Biochemist: The target is a TetR family transcriptional regulator, and the starting design is a 91-residue minibinder.

Target: MAEERTPEVARATERVVSTPGADLRPAQRARYMRIIGTAKELATEGGYEAVQMRAVADRSGVALGTVYRYFPSKNHLLVVALVLEFEAARRRFADVELPGETPHDRLMVVFRASVEHLEDKPRLYDALVRATMFADASSAPELDHLGNVLTELFARAAGIDTVTEEVLNAVHIIADVWMSALVSWAAGRQGTREVLAHTDTAVTLVFDRLERLQRAS

Starting design: GMTPEEEKEERHFQRLLRLNRRQVKSLRFVEANGDEDDPADRAMKARLQREITKVLNQIMFGSVDGNEELIEQMEADVAGDEVYNAAVAAQ

Structure prediction before any mutation:
Amino acid sequence: MAEERTPEVARATERVVSTPGADLRPAQRARYMRIIGTAKELATEGGYEAVQMRAVADRSGVALGTVYRYFPSKNHLLVVALVLEFEAARRRFADVELPGETPHDRLMVVFRASVEHLEDKPRLYDALVRATMFADASSAPELDHLGNVLTELFARAAGIDTVTEEVLNAVHIIADVWMSALVSWAAGRQGTREVLAHTDTAVTLVFDRLERLQRAS
Amino acid sequence: GMTPEEEKEERHFQRLLRLNRRQVKSLRFVEANGDEDDPADRAMKARLQREITKVLNQIMFGSVDGNEELIEQMEADVAGDEVYNAAVAAQ
């Protein structure tokens, strides 16, 4: 007999990949967020190398042992910071109007705005993106969640009326290309203009393919 | 419920959404009524696109602290915008 999955199993699985720190008590969450904020300040001031766990503890006023209890490494801490940035962006984006007659054009407006933010705070985002490259298995749930958050943000930006699993998979591929382009930018291999051009090509190819598949259905 | 800080953040966010809607309306008007061969119309479209990008950046990633003067300037720029006024009148 086939055994149906229960809502409790699905909810438990989703909890593993949900918003970082959501289950913390209010006082614990306040310290958690203070640590993250301090890491972002250090990264803004001095990039990836300035973010040291001892420096975070000293500036945040949180004991070093407590910092490590929340964040096993600086890379995990910075990955969480990046996730929360895009979670906030996703929440705020719900009521935004985008110009553009096609899903491609609307999505490129979002990428252009995002690149401007990278240019405004290059040391911060260099640190955040580097942390995704250096993160180990302890950050896998957060990195998976980041992929989901980006996928949801970009699918909404594209404004596709019928969101199927095929559409979500296509947009997830775009999110992967976007993150890879950011890694190239952080490594000094591409400027932000090249990041946009590469991403534009990926969006075009993926949506051309998606349109062909939907017409064939 | 909301704290004074949360109320300030919500007001800030609502100001940005209002700018977004006005700017997109203006851009749609220029796209519908403009002449692509006219340099002035091309420049106006490009200006609106840059302004929309700035506001979107602030919506997605900005904070209330340190951005008030920027938002006030953007609001002033839109308040005198003849393109927006024409777009509203056409409704």

How does the binder sit?

Structural biologist: Its first helix runs along the target's loop from D95 to P99, where binder N20 and R28 engage E97. Its second helix lays L56, I59, M60 and F61 across a largely nonpolar target surface that includes F86, F93, V96 and V110. All structures and binding effects here are computed, so they are plausible guesses rather than measurements.

Biochemist: What does the substitution L70E do, in the binder's third helix?

Structural biologist: It is predicted to strengthen binding and is carried forward. Neither side chain keeps in touch with the target, so direct contacts don't explain this. Elsewhere, binder R28 gains a hydrogen bond to the backbone of target L98, while binder L56 loses contact with that residue.

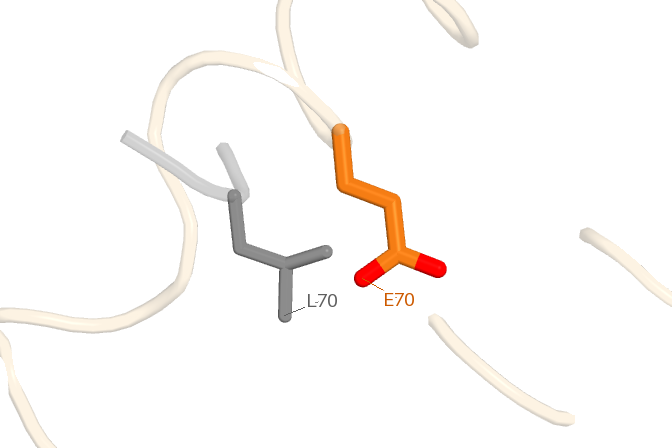
L70E, with no target residue near enough to draw; close-ups show old side chains in gray, new ones in orange and target residues in blue. Here and below, any dashes link polar atoms that lie close in one sampled model; the text follows the consensus of the predictions, so the two can differ.

Biochemist: And F13H, in the first helix?

Structural biologist: This design is superior by the score and becomes the best design so far. Both rings rest against target R92. The smaller, more polar histidine may suit that charged neighbor better, though the contacts show no difference.

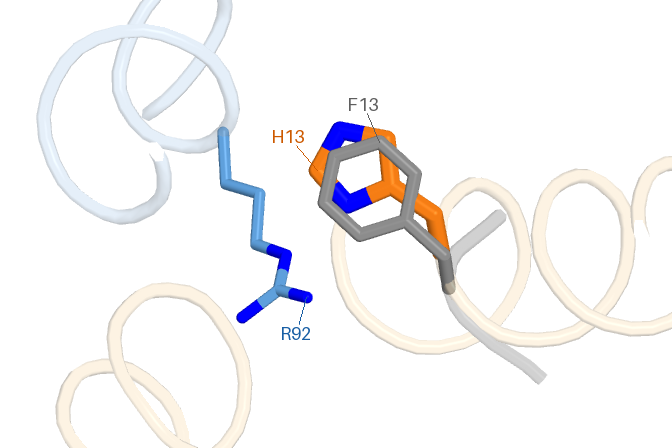
F13H beside target R92.

Biochemist: What about R21K, K54Y and I59Y together?

Structural biologist: That design is predicted to bind far more weakly. Each position keeps its target neighbors: K21 meets E97, Y54 grazes E116, and Y59 lies against R92 and V96. However, binder L56 trades target F93 for L98, and binder M60 loses target V110. A bulky tyrosine at 59 may disturb the nearby packing, but the three effects can't be separated.

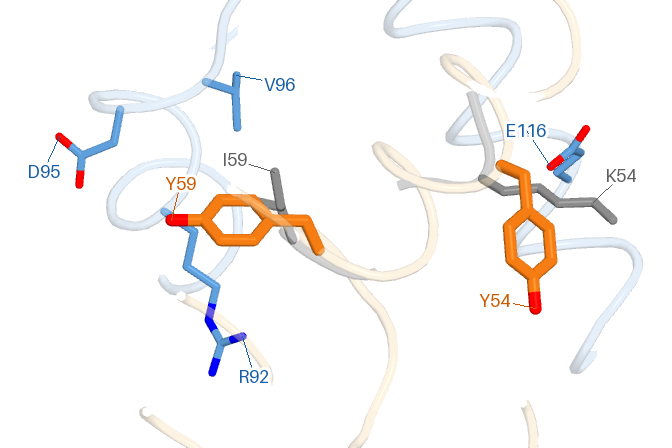
I59Y and K54Y with target R92, D95, V96 and E116.

Biochemist: What happens with E70L?

Structural biologist: Restoring leucine is predicted to weaken binding, so glutamate stays. Position 70 still has no lasting target contact, but binder R28 loses its hydrogen bond to target L98, and binder V24 leaves target P99. Any influence on that loop is presumably indirect.

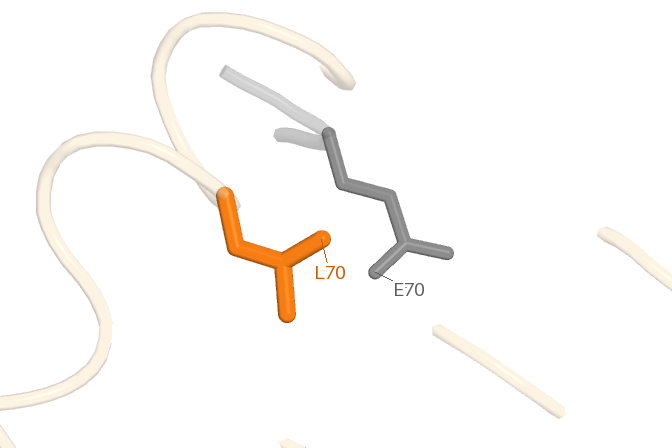
E70L, with no target residue close enough to show.

Biochemist: How does K54R fare, in the second helix?

Structural biologist: It is about level by the score and isn't kept. Lysine only brushes target E116, whereas arginine forms a salt bridge with target D120. Meanwhile, binder N57 exchanges its hydrogen bonds to target H117 and D120 for one to the A113 backbone, so gains and losses may cancel.

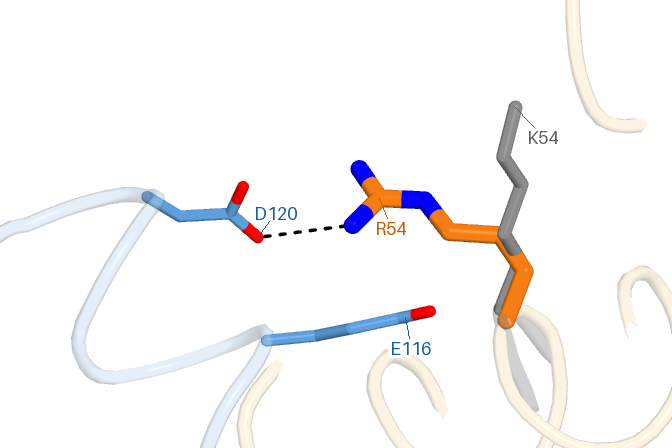
K54R with target E116 and D120.

Biochemist: And N20M with L27M and L56F?

Structural biologist: The combination is inferior by the score. M20 touches target V96, but its side chain cannot replace asparagine's hydrogen bond to the E97 backbone. M27 still meets target P99, and F56 exchanges target V109 for L98. Binder E31 also comes near the like-charged target E101. The lost bond, the larger ring or that repulsion could each contribute.

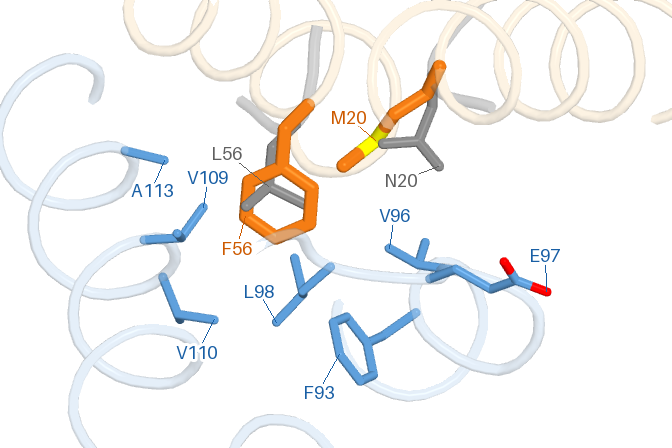
L56F and N20M with target F93, V96, E97, L98, V109, V110 and A113.

Biochemist: What does I59E do on its own?

Structural biologist: It is predicted to weaken binding greatly. Isoleucine lies against target R92 and V96. Glutamate still touches V96 and makes a backbone hydrogen bond to R92, but binder V24, R28 and L56 each lose a contact with the target loop. Placing a charge against nonpolar V96 is probably costly, because a carboxylate must shed water to sit there.

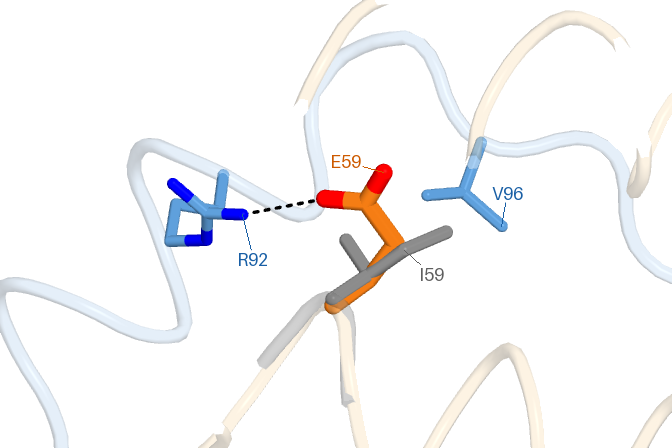
I59E beside target R92 and V96.

Biochemist: How about T53N, N57V and M60W?

Structural biologist: This design is far inferior by the score. N53 hydrogen-bonds to target E116 but gives up threonine's packing against R112 and A113. V57 cannot make asparagine's hydrogen bonds to target H117 and D120. W60 spreads to target F86, S114 and H117 while losing V110, and binder V24 and L27 come away from target P99. Lost polar bonds and crowding by tryptophan are both plausible causes.

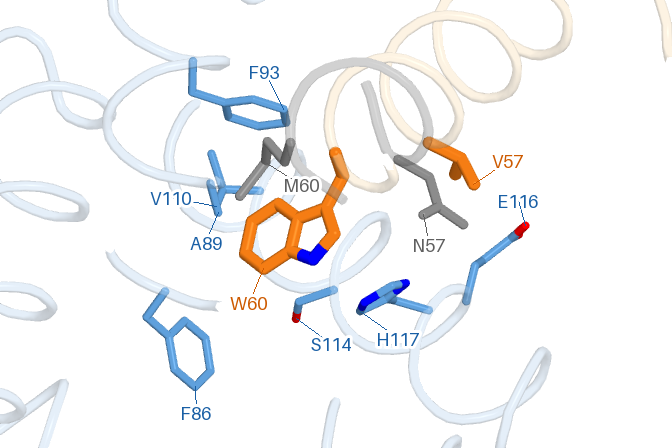
M60W and N57V with target F86, A89, F93, V110, S114, E116 and H117.

Biochemist: And R21Y, V24W and F61Q?

Structural biologist: That design is predicted to bind much more weakly, and its placement is too uncertain to describe new contacts. Previously, R21 and V24 lie along the target loop, and F61 covers target F86, A89, S114 and H117. Removing that aromatic ring or crowding the loop could be responsible.

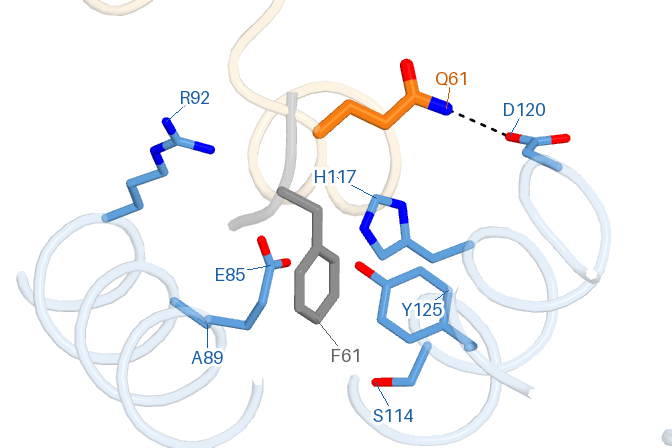
F61Q with target E85, A89, R92, S114, H117, D120 and Y125.

Biochemist: What comes of N20F, L56V and I59L?

Structural biologist: Together they are predicted to weaken binding. F20 stretches along the target loop from V96 to P99 but lacks the hydrogen bond to E97. The shorter V56 no longer reaches target V96 or V110, and L59 only skims its neighbors. Binder L17 also loses target D95 and V96. This suggests that shape matters as well as nonpolar character.

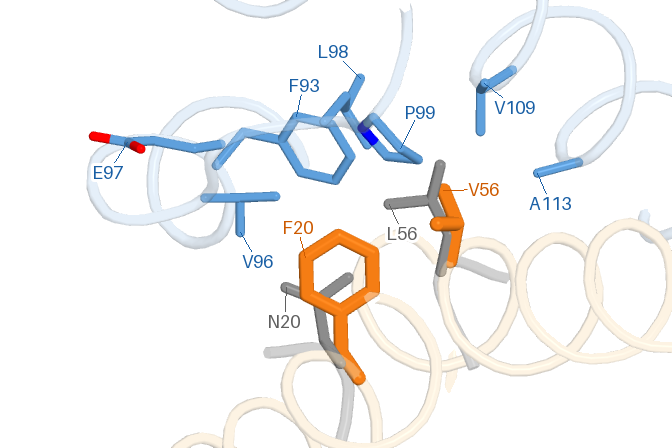
L56V and N20F with target F93, V96 through P99, V109 and A113.

Biochemist: What about T53V, N57Q and Q58L?

Structural biologist: This design is predicted to bind more tightly, and all three substitutions carry forward. V53 keeps target R112 and A113 but leaves E116. The longer Q57 preserves the hydrogen bonds to target H117 and D120, and leans on E116 instead of A113. Position 58 has no stable target contact either way. Binder K54 gains a salt bridge to target D120, and having it alongside those hydrogen bonds may help, though no single substitution can be credited.

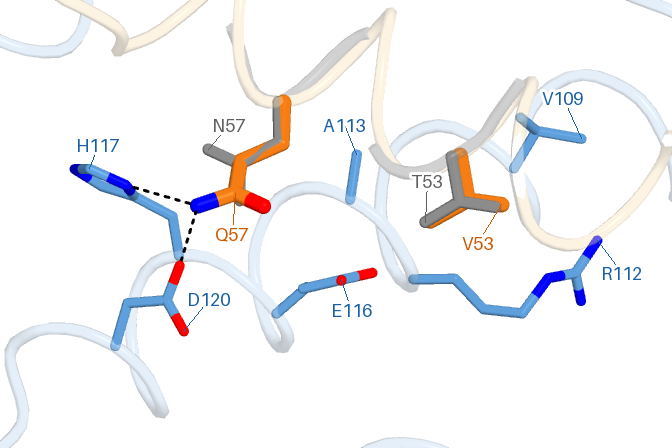
N57Q and T53V with target V109, R112, A113, E116, H117 and D120.

Biochemist: How does F61W compare with that design?

Structural biologist: Predicted binding is about the same, so phenylalanine stays. Tryptophan keeps target F86, A89, S114 and H117 and adds A113. The site seems to accept either aromatic ring without rewarding the extra size.

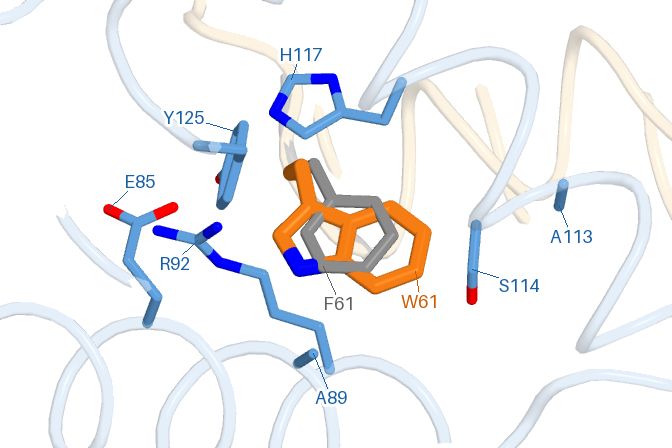
F61W with target E85, A89, R92, A113, S114, H117 and Y125.

Biochemist: And R21E, in the first helix?

Structural biologist: It is comparable by the score and isn't adopted. Arginine rests against target E97, while glutamate puts a like charge nearby. Water may screen the repulsion.

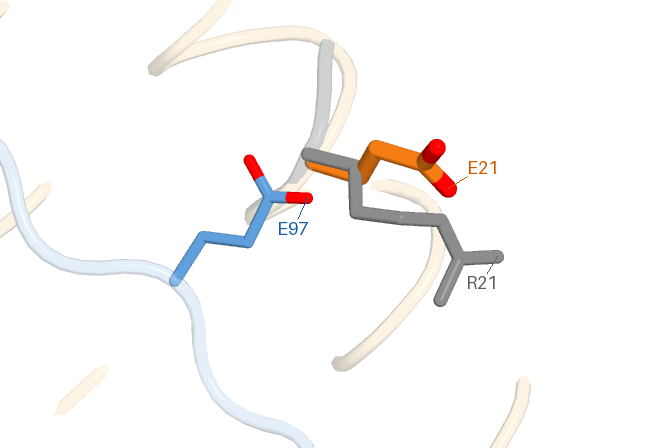
R21E beside target E97.

Biochemist: What does M60L do?

Structural biologist: It leaves predicted binding essentially unchanged, and methionine remains. Leucine keeps target A89 and F93 and the backbone hydrogen bond to R92. It loses target V110, and binder L56 loses target F93, but a similarly sized nonpolar side chain apparently suffices.

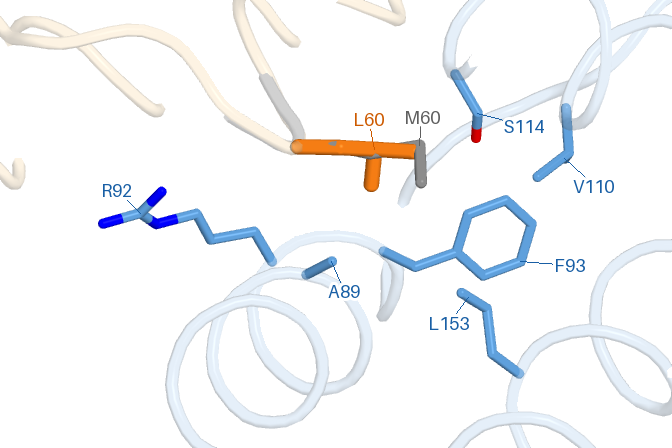
M60L with target A89, R92, F93, V110, S114 and L153.

Biochemist: How about N20D?

Structural biologist: It roughly ties with the best design so far by the score, so asparagine stays. Aspartate loses the packing against target E97 but still hydrogen-bonds to its backbone, which may be the more important interaction.

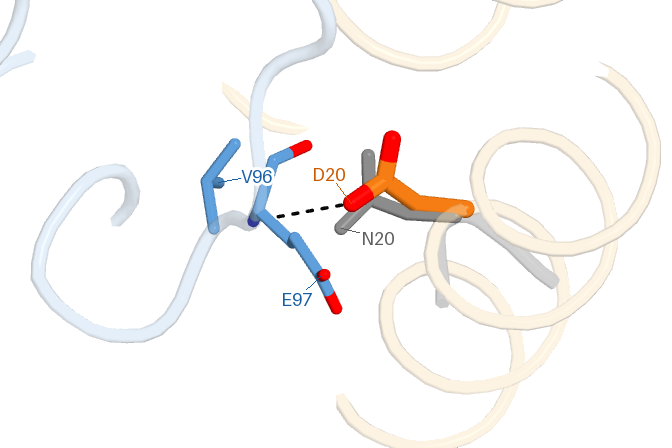
N20D with target V96 and E97.

Biochemist: And R21H?

Structural biologist: It is predicted to bind about as tightly and isn't kept. Like arginine, histidine lies against target E97, and it adds a hydrogen bond to the D95 backbone without evident benefit.

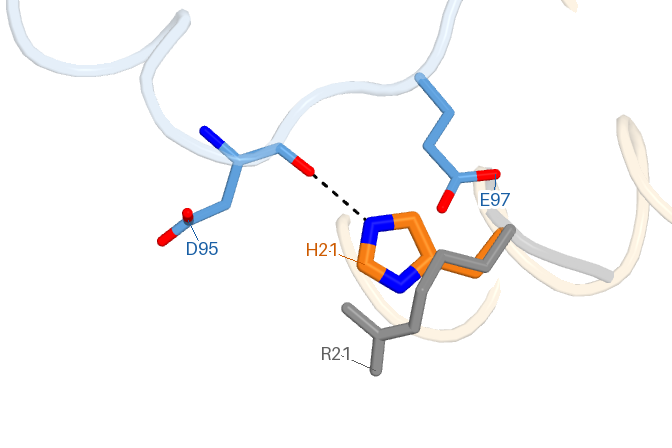
R21H with target D95 and E97.

Biochemist: Which design is best overall?

Structural biologist: The one carrying F13H, T53V, N57Q, Q58L and L70E. It is far superior to the start by the score, and its interface is predicted with confidence.

Its sequence is: GMTPEEEKEERHHQRLLRLNRRQVKSLRFVEANGDEDDPADRAMKARLQREIVKVLQLIMFGSVDGNEEEIEQMEADVAGDEVYNAAVAAQ

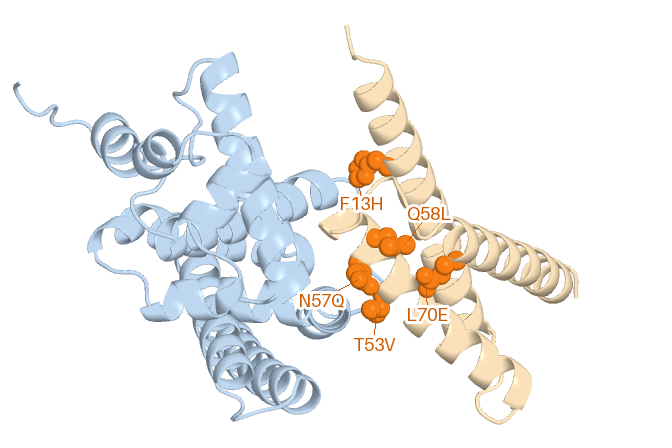
The final complex, with the target pale blue, the binder pale orange and side chains that differ from the start as orange spheres.

Biochemist: So what does this target want from a binder?

Structural biologist: The predictions favor a fitted nonpolar face on the second helix: leucine at 56, isoleucine at 59, methionine or leucine at 60, and an aromatic ring at 61. Beside it, they favor V53, Q57 and L58 as a set, with Q57 bonding to target H117 and D120, and K54 pairing with D120.

Along the target loop, they favor a small hydrogen-bonding residue at binder position 20, supported by L17, V24 and R28, while position 21 is tolerant. Histidine is preferred to phenylalanine at 13, and glutamate to leucine at 70, away from the interface.

The clearest thing to avoid is a negative charge at 59. Combinations that resize the central nonpolar side chains while removing hydrogen bonds at 20 or 57 are also predicted to weaken binding.